# Editing an antibody Fv against an Acinetobacter NlpC/P60 protein

The target, an NlpC/P60 domain-containing protein from Acinetobacter: MSIDNLLDRTWSNEYTCNEFAIEAWMQITGEDIAKRLQDSLNGQKPFKKLRKQKSPCIVYMTNNDRSSTHVGLFYCDKLLHLTPCGVQFIPLEFMQNHFKEVRFYK

The starting Fv: VH: QVQLVQSGAEVKKPGASVKVSCKGSGYTFTNGIIHWVRQAPGQRLEWIGEINPASGRTRYNQKFKGRVTLTVDISASTAYMELSSLRSEDTAVYYCARTGITDPENNIWGQGTLVTVSS VL: DVVMTQSPLSLPVTPGEPASISCRSSQSLQQFFGDNDLNWYLQKPGQSPQLLIYGASDRASGVPDRFSGSGSGTDFTLKISRVEAEDVGVYYCMQHRHLPETFGQGTKVEIK

Folding the sequences together gives this model.
């Protein structure tokens, strides 16, 4: 599955890493996860926590600071995510320089 | 074999400083947050702070406000905790612990370092 | 600081019988995806602490399945289905959702 059409997305108040993750997940898997994310925020836990990354899966990154929460996708052995500087498709290992926790969901 | 080995016991006078080392082996040192935790005799565990070895980013328990400094030497795979202006209530066993950034099921503690502060 | 309150603080047990330890936090430990940032540790006599449970309910590597964790939000439980002699020590819950990370008082489990 090609992701080339996703590489030009840009960060805005209305389109952050969350919206990018929802759009990219739909393109890769055919699933709309917007409702699942809302259900998770309401404590219904609609996502399965994974012990290790799996292609594809949701990647949650944080420093235990609510303002430092970040979301992306693990796909084809790389992290696909939107940053303020644009879309990145990079080795997941680079996130260990920036966050204290990285967790995986599907 | 993942392992954290700490420096030996220390005896200090009030007002002095102590620097405890924590050497990691058997894993990529930058893949893991190093936490520092102490336990005074008969007391609960108390979190001191943490350091991300890859970035040098630290977070501290504000209780130790200005008295603790966490550092790393990546080339030596070693983390350090320095506690200054020691008081008798700082007498405790000091532990380092590693928690995996992407592998939280893998948590390893050092053997502990007894620091005794006596007048 | 988030206060972690354990009950009981002392738990004498007979080998082969179940044990249950309660942990309550003063603030919710639930994170964005619904997991809870609550760990359980065992400190055996003369040893460093060892991780038993993370994420409230997930066993750490090498931990026997007689140990189980449950709970959400502010109320958590560690259960040992059949206590063995090697399970003696002090059990601590710990939260890492809020800074500073904080531990409970400990529950001393010992053979009756």
């Amino acid at each position: 599955m090609s992701i080339d059409n996703l590489l030009d997305r840009t960060w805005s108040n209305e389109y952050t890493c969350n919206e990018f993750a929802i759009e990219a997940w739909m393109q890769i898997t055919g699933e709309d996860i917007a409702k699942r994310l809302q259900d998770s925020l309401n404590g219904q836990k609609p996502f399965k926590k994974l012990r290790k990354q799996k292609s594809p899966c949701i990647v949650y990154m944080t420093n235990n600071d609510r303002s430092s929460t970040h979301v992306g996708l693990f796909y084809c052995d790389k992290l696909l995510h939107l940053t303020p500087c644009g879309v990145q498709f990079i080795p997941l290992e680079f996130m260990q320089n920036h966050f204290k926790e990285v967790r995986f969901y599907k | 074999q993942v392992q954290l080995v700490q420096s030996g016991a220390e005896v200090k006078k009030p007002g002095a400083s102590v620097k405890v080392s924590c050497k990691g082996s058997g894993y990529t040192f930058t893949n893991g947050i190093i936490h520092w935790v102490r336990q005074a005799p008969g007391q609960r565990l108390e979190w001191i702070g943490e350091i991300n070895p890859a970035s040098g980013r630290t977070r501290y328990n504000q209780k130790f406000k200005g008295r603790v400094t966490l550092t790393v030497d990546i080339s030596a795979s070693t983390a350090y905790m320095e506690l200054s202006s020691l008081r008798s209530e700082d007498t405790a066993v000091y532990y380092c612990a590693r928690t995996g950034i992407t592998d939280p099921e893998n948590n390893i503690w050092g053997q502990g370092t007894l620091v005794t502060v006596s007048s | 600081d988030v206060v972690m309150t354990q009950s009981p603080l002392s738990l004498p047990v007979t080998p082969g019988e179940p044990a249950s330890i309660s942990c309550r936090s003063s603030q919710s430990l639930q994170q964005f995806f619904g997991d809870n940032d609550l760990n359980w540790y065992l400190q055996k006599p003369g040893q460093s602490p060892q991780l038993l449970i993370y994420g409230a309910s997930d066993r750490a590597s090498g931990v026997p399945d007689r140990f189980s964790g449950s709970g959400s939000g502010t109320d958590f439980t560690l259960k040992i289905s059949r206590v063995e002699a090697e399970d003696v020590g002090v059990y601590y819950c710990m939260q890492h959702r809020h800074l500073p990370e904080t531990f409970g008082q400990g529950t001393k489990v010992e053979i009756k």

Binder residues carry VH or VL and are numbered sequentially along each chain; residues without a chain label are the target's.

The VH loops sit over the stretch from Gln96 to Phe104, where a helix leads into a strand. VL CDR-L1 covers a hydrophobic patch of Leu37, Phe47, Ile58, Tyr60 and Tyr105, and Lys49, Arg51, Lys100 and Arg103 give the site plenty of positive charge. Nothing here is measured in a lab: every structure and every effect is a prediction.

## 1. VL p.Asp37Glu

In CDR-L1, VL Asp37 forms a salt bridge with Arg103 while lying near the like-charged Glu101. The prediction flags this mutant as probably looser than the starting design. It has no reliable pose, but since the charge is unchanged, the extra methylene is the likely trouble.

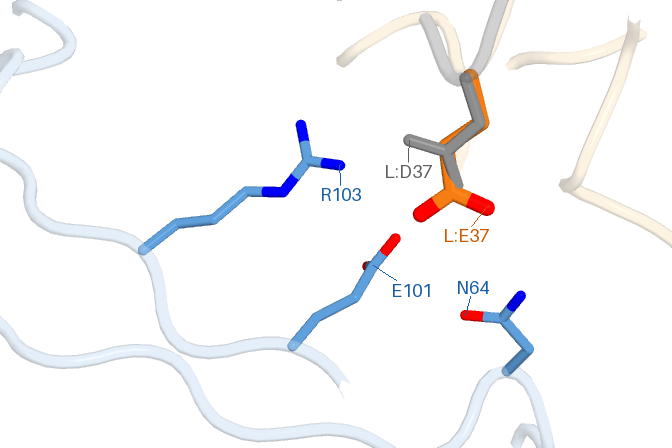
VL p.Asp37Glu laid onto the earlier pose, with the old side chain gray, the new one orange, and target Asn64, Glu101 and Arg103 blue. Each close-up shows one of several predicted models, with close polar atoms joined by dashes; the text counts only contacts that most of the models share.

## 2. VL p.Asp35Pro

Nearby, VL Asp35 packs against Lys49 and Tyr105, pairing with the lysine and hydrogen-bonding to the tyrosine. The proline variant is expected to bind on par with the start, which we keep. Proline rests on Tyr60, and Arg103 trades its bridge to VL Asp37 for contacts with VH Ile101 and VH Pro104. Gains and losses may simply cancel.

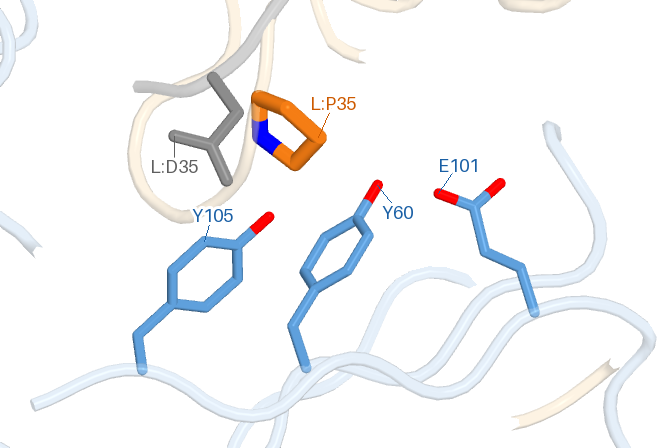
VL p.Asp35Pro with Tyr60, Glu101 and Tyr105, the old binder laid onto the new pose.

## 3. VH p.Glu105Arg

VH Glu105, in CDR-H3, only grazes Arg51. Reversing its charge makes predicted binding much weaker. No dependable pose emerges; plausibly, an arginine is repelled by this basic edge of the site.

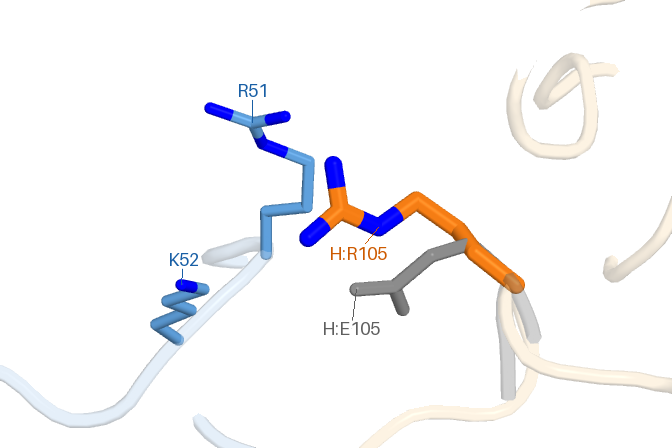
VH p.Glu105Arg laid onto the earlier pose, beside Arg51 and Lys52.

## 4. VH p.Glu50Asp/p.Glu105His

This mutant shortens VH Glu50, which lies against Lys100 in a salt bridge from CDR-H2, and replaces the glutamate near Arg51 with histidine. The pair is flagged in the prediction as probably looser than the best design so far. The pose is uncertain. Aspartate may fall short of Lys100 and histidine removes a negative charge, but we cannot separate their effects.

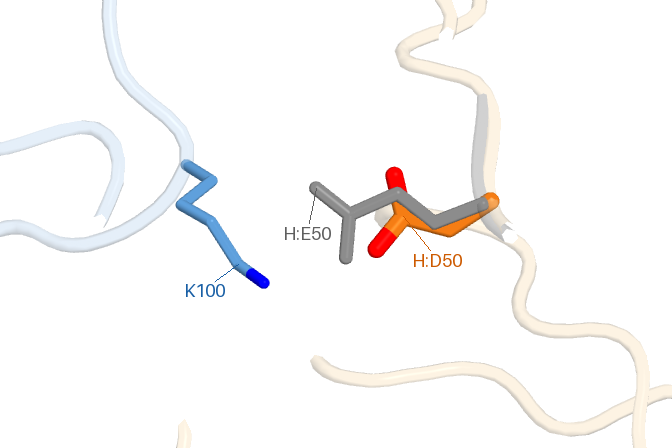
VH p.Glu50Asp laid onto the earlier pose, beside Lys100.

## 5. VH p.Ile101Trp

VH Ile101 in CDR-H3 lies across Gln96, Lys100, Glu101 and Val102, pairing backbone to backbone with Val102. The tryptophan variant is expected to bind more strongly than the best design so far, and is carried forward.

The indole keeps those packing partners, reaches Leu92 and Met95, and hydrogen-bonds to the Phe99 backbone. Covering more of the hydrophobic helix probably outweighs losing the Val102 backbone bond and the contact of VH Thr102 with Phe104.

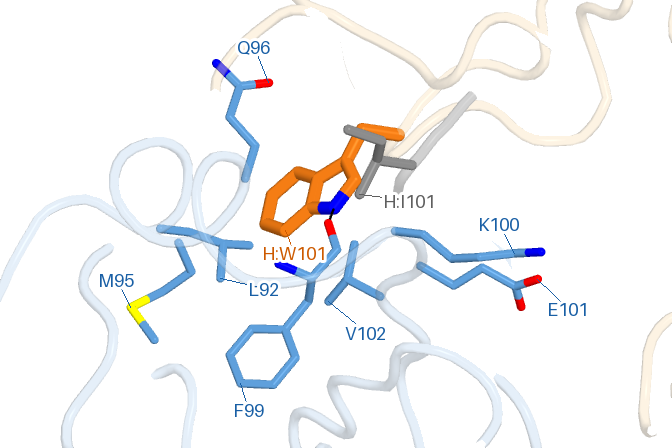
VH p.Ile101Trp among Leu92, Met95, Gln96 and Phe99 through Val102.

## 6. VH p.Thr102Arg

Next along the loop, VH Thr102 sits against Val102. Arginine here makes modelled binding much weaker. There is no trustworthy pose, though a long, charged side chain seems ill suited to a close nonpolar contact.

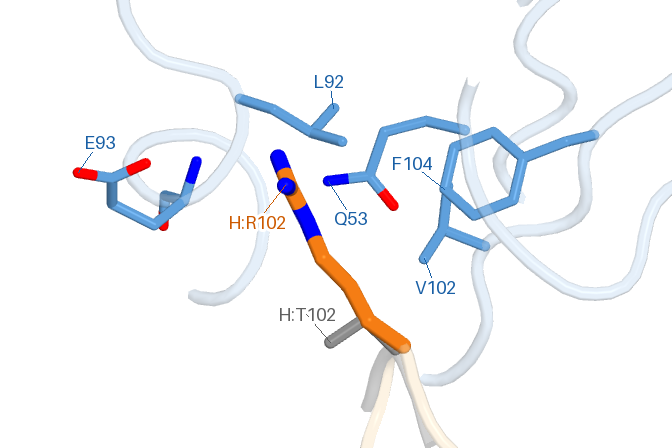
VH p.Thr102Arg laid onto the earlier pose, near Leu92, Val102 and Phe104.

## 7. VL p.Asp35Gly

VL Asp35 now bridges to Arg103 as well as Lys49, and still bonds to Tyr105. The prediction flags glycine as probably looser than the best design so far. It just brushes Tyr105, and VL Asp37 loses Arg103 too. Proline gives up similar bonds without penalty in the starting background, so glycine may suffer from offering neither packing nor rigidity in return.

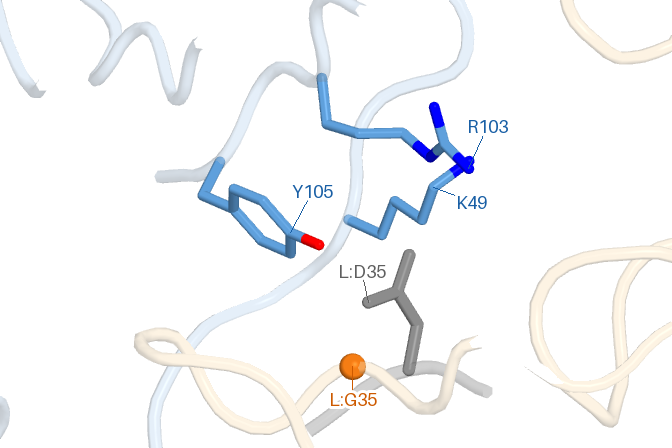
VL p.Asp35Gly with Lys49, Arg103 and Tyr105.

## 8. VH p.Trp101Tyr/VL p.Asp58Gly

VH Trp101 spans the surface from Leu92 to Val102, while VL Asp58 in CDR-L2 pairs with Lys49. The double mutant is expected to show far weaker binding than the best design so far. With no convincing pose, the blame could lie with the lost indole, the lost salt bridge, or both.

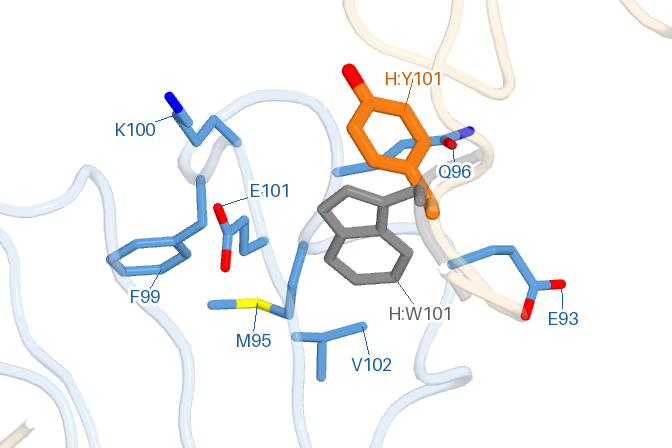
VH p.Trp101Tyr laid onto the earlier pose, near Met95, Gln96 and Phe99 through Val102.

## 9. VH p.Arg59Gly/VL p.Phe32Trp

VH Arg59 in CDR-H2 holds the Asn63 backbone and bridges to Asp65; VL Phe32 in CDR-L1 leans on Leu37, Leu41 and Tyr60. Together, these edits make predicted binding much weaker, and the pose is unresolved. One strips away polar contacts and the other may crowd the hydrophobic patch, but neither is tested alone.

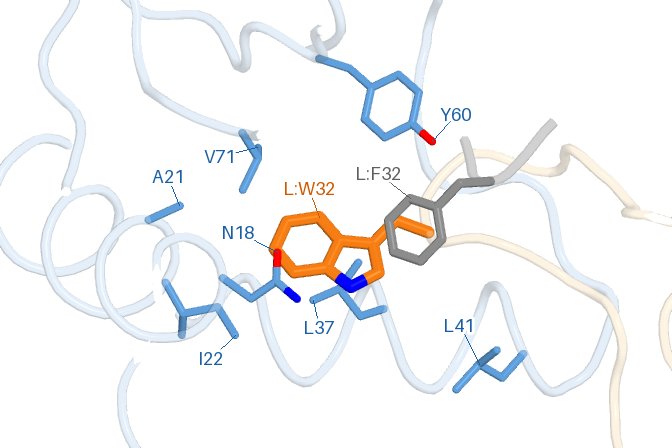
VL p.Phe32Trp with surrounding residues including Leu37, Leu41 and Tyr60.

## 10. VL p.Phe32Gly

Here the ring touching Leu37, Leu41 and Tyr60 is removed altogether. The prediction flags this mutant as probably much tighter, and it becomes the best design so far, with VH Trp101 retained.

Glycine itself only skims Ser40, Tyr60 and Tyr105. Around it, VL Gln30 gains a hydrogen bond to the Gly43 backbone and VH Thr102 recovers Phe104, although some packing is lost elsewhere. Less bulk or more backbone freedom probably lets CDR-L1 settle against the target. A side chain can make respectable contacts and still hold its loop in a poorer position.

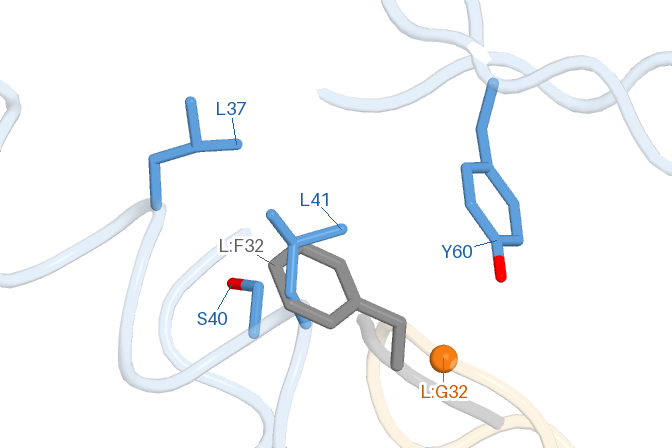
VL p.Phe32Gly with Leu37, Ser40, Leu41 and Tyr60.

## 11. VL p.Tyr54Gln

The framework residue VL Tyr54 hydrogen-bonds to Arg51. The glutamine variant is expected to bind about as well as the best design so far, and is not kept. Glutamine makes only glancing contact with Lys49, and VH Ile33 slips off Lys100, suggesting that neither this packing nor the tyrosine's bond contributes much.

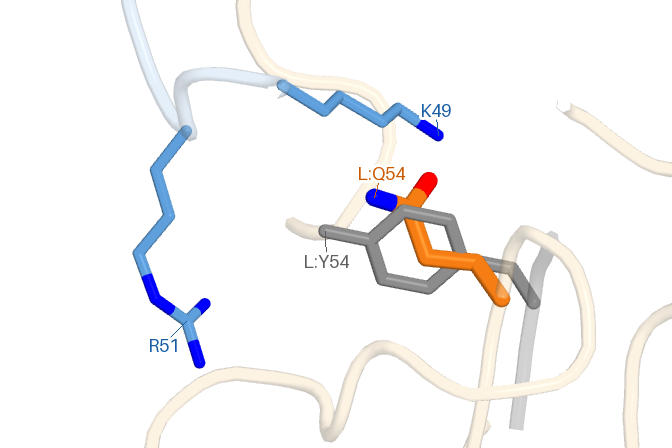
VL p.Tyr54Gln with Lys49 and Arg51.

## 12. VL p.Gly34Tyr

VL Gly34 in CDR-L1 makes main-chain hydrogen bonds with the backbone of Gly43 and Gln44. Tyrosine makes computed binding far weaker. The ring finds Tyr105, but those bonds disappear, and VL Phe33 loses both its backbone bond to Ser40 and its packing on Leu41. The loop's close fit apparently leaves no room for a large side chain here.

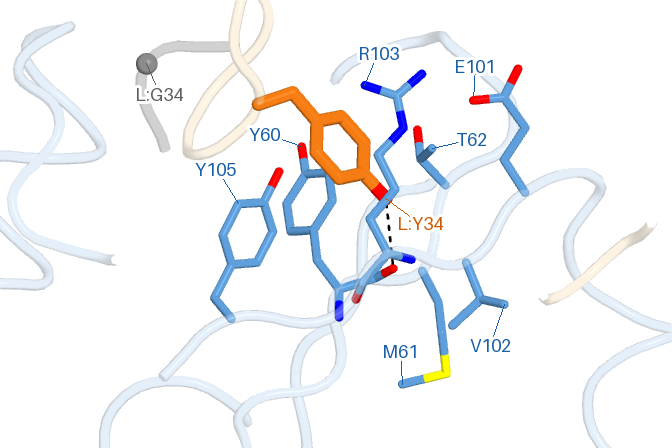
VL p.Gly34Tyr near Tyr60, Thr62, Arg103 and Tyr105, the old binder laid onto the new pose.

## 13. VH p.Gly32Thr

In CDR-H1, VH Gly32 is in faint contact with Gln96. Modelling flags threonine as probably looser than the best design so far. It engages Gln96 no better, while VH Ile33 loses Lys100 and VL Gly34 loses its backbone bonds. Changes that far away suggest a shift in how the whole Fv sits.

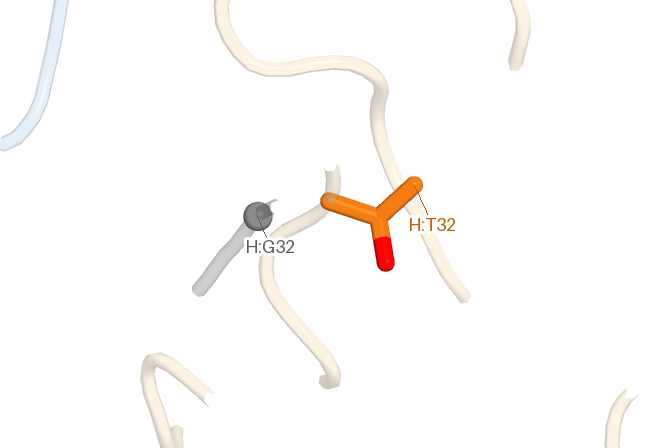
VH p.Gly32Thr, with no target residue close enough to draw.

## 14. VL p.Asp37Ser

VL Asp37 still pairs with Arg103 next to Glu101. The serine variant is expected to match the best design so far, which stands. Serine has no lasting target contact, and VL Gln31 lets go of Tyr60. Relief from Glu101 repulsion may offset the losses; this position seems to tolerate shortening better than lengthening.

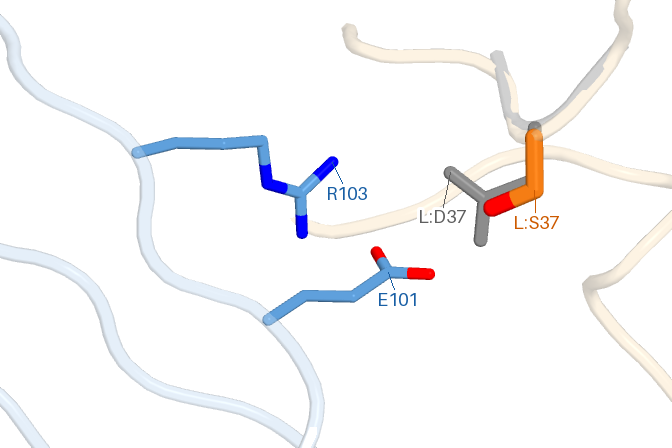
VL p.Asp37Ser with Glu101 and Arg103.

## 15. VL p.Gln30Thr/p.Gly34Tyr

Both old residues bond to target backbone, VL Gln30 at Gly43 and VL Gly34 at Gly43 and Gln44. Replacing them makes predicted binding weaker. Threonine finds no stable partner, and tyrosine lies against Gly43 and Lys45 without the backbone bonds, whose loss is again the likely cost. The penalty is smaller than with tyrosine alone, perhaps because the ring sits differently.

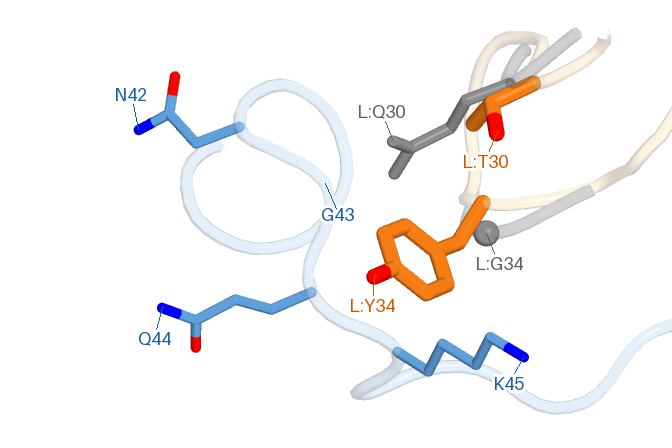
VL p.Gln30Thr/p.Gly34Tyr beside Asn42, Gly43, Gln44 and Lys45.

## 16. VL p.Asp58Leu

This edit replaces the CDR-L2 carboxylate that pairs with Lys49. The prediction flags it as probably indistinguishable from the best design so far, and it is not adopted. Leucine packs along Lys49 and Arg51, whose aliphatic stems may repay the lost salt bridge.

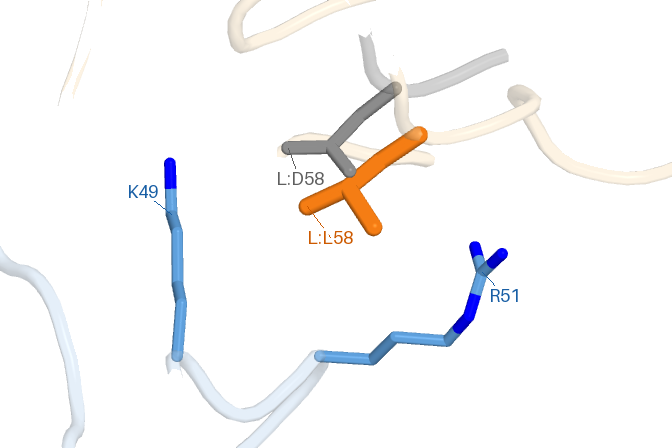
VL p.Asp58Leu with Lys49 and Arg51.

## 17. VH p.Gly100Asp/p.Trp101Ile

In CDR-H3, VH Gly100 has no persistent target contact, while VH Trp101 covers Leu92, Met95, Gln96 and Val102 and bonds to the backbone of Phe99 and Lys100. This variant is expected to show stronger binding than the best design so far, and both edits are kept.

Isoleucine packs against Gln96, Lys100 and Val102, and its backbone bonds to Val102 and Arg103. Arg103 now rests on VH Pro104, giving up its bridges to VL Asp35 and VL Asp37. VH Asp100 has no steady partner, so contacts do not explain its role. It may shape the loop or complement the site's charge, but the gain belongs to the pair.

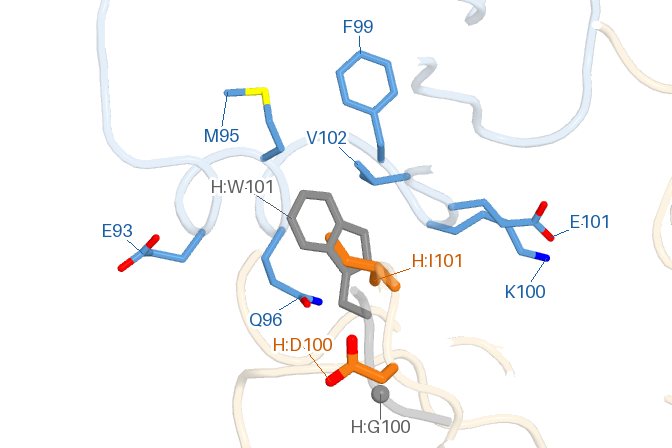
VH p.Gly100Asp/p.Trp101Ile near Met95, Gln96 and Phe99 through Val102.

## The final design and what the target wants

Mutant 17 is the overall best, predicted to bind far more strongly than the start. With VH Ile101 restored, its net edits are VH p.Gly100Asp/VL p.Phe32Gly.

Its sequence: VH: QVQLVQSGAEVKKPGASVKVSCKGSGYTFTNGIIHWVRQAPGQRLEWIGEINPASGRTRYNQKFKGRVTLTVDISASTAYMELSSLRSEDTAVYYCARTDITDPENNIWGQGTLVTVSS VL: DVVMTQSPLSLPVTPGEPASISCRSSQSLQQGFGDNDLNWYLQKPGQSPQLLIYGASDRASGVPDRFSGSGSGTDFTLKISRVEAEDVGVYYCMQHRHLPETFGQGTKVEIK

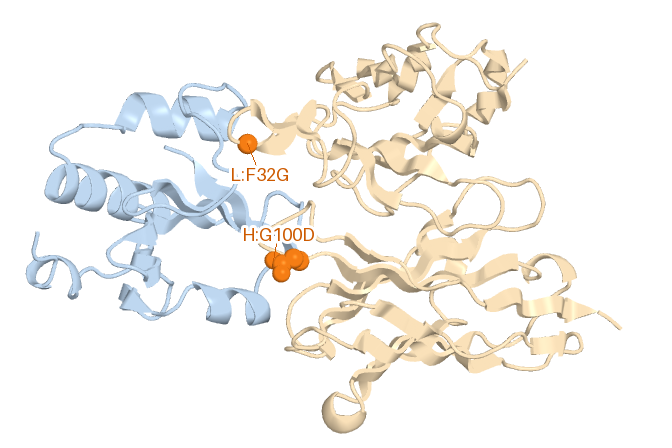
The whole final complex, target pale blue and binder pale orange, with side chains that differ from the start as orange spheres.

The predictions favor a CDR-L1 that lies close enough to bond with the backbone of Ser40, Gly43 and Gln44. That means glycine at VL 32 and VL 34, flanking VL Phe33, which covers the hydrophobic patch but is never itself varied. In CDR-H3, they favor a hydrophobic residue at VH 101, best of all isoleucine beside VH Asp100, and a compact VH Thr102 against Val102 and Phe104.

Around these loops, the favored design meets basic residues with acids: VH Glu50 and VL Glu101 at Lys100, VH Glu105 at Arg51, and VL Asp35 at Lys49. Not every salt bridge is needed, since those from VL 35, 37 and 58 can each be traded away without a predicted penalty. The computed results argue against arginine at VH 102 or VH 105, a longer acid at VL 37, glycine at VL 35, and added bulk at VH 32 or VL 34.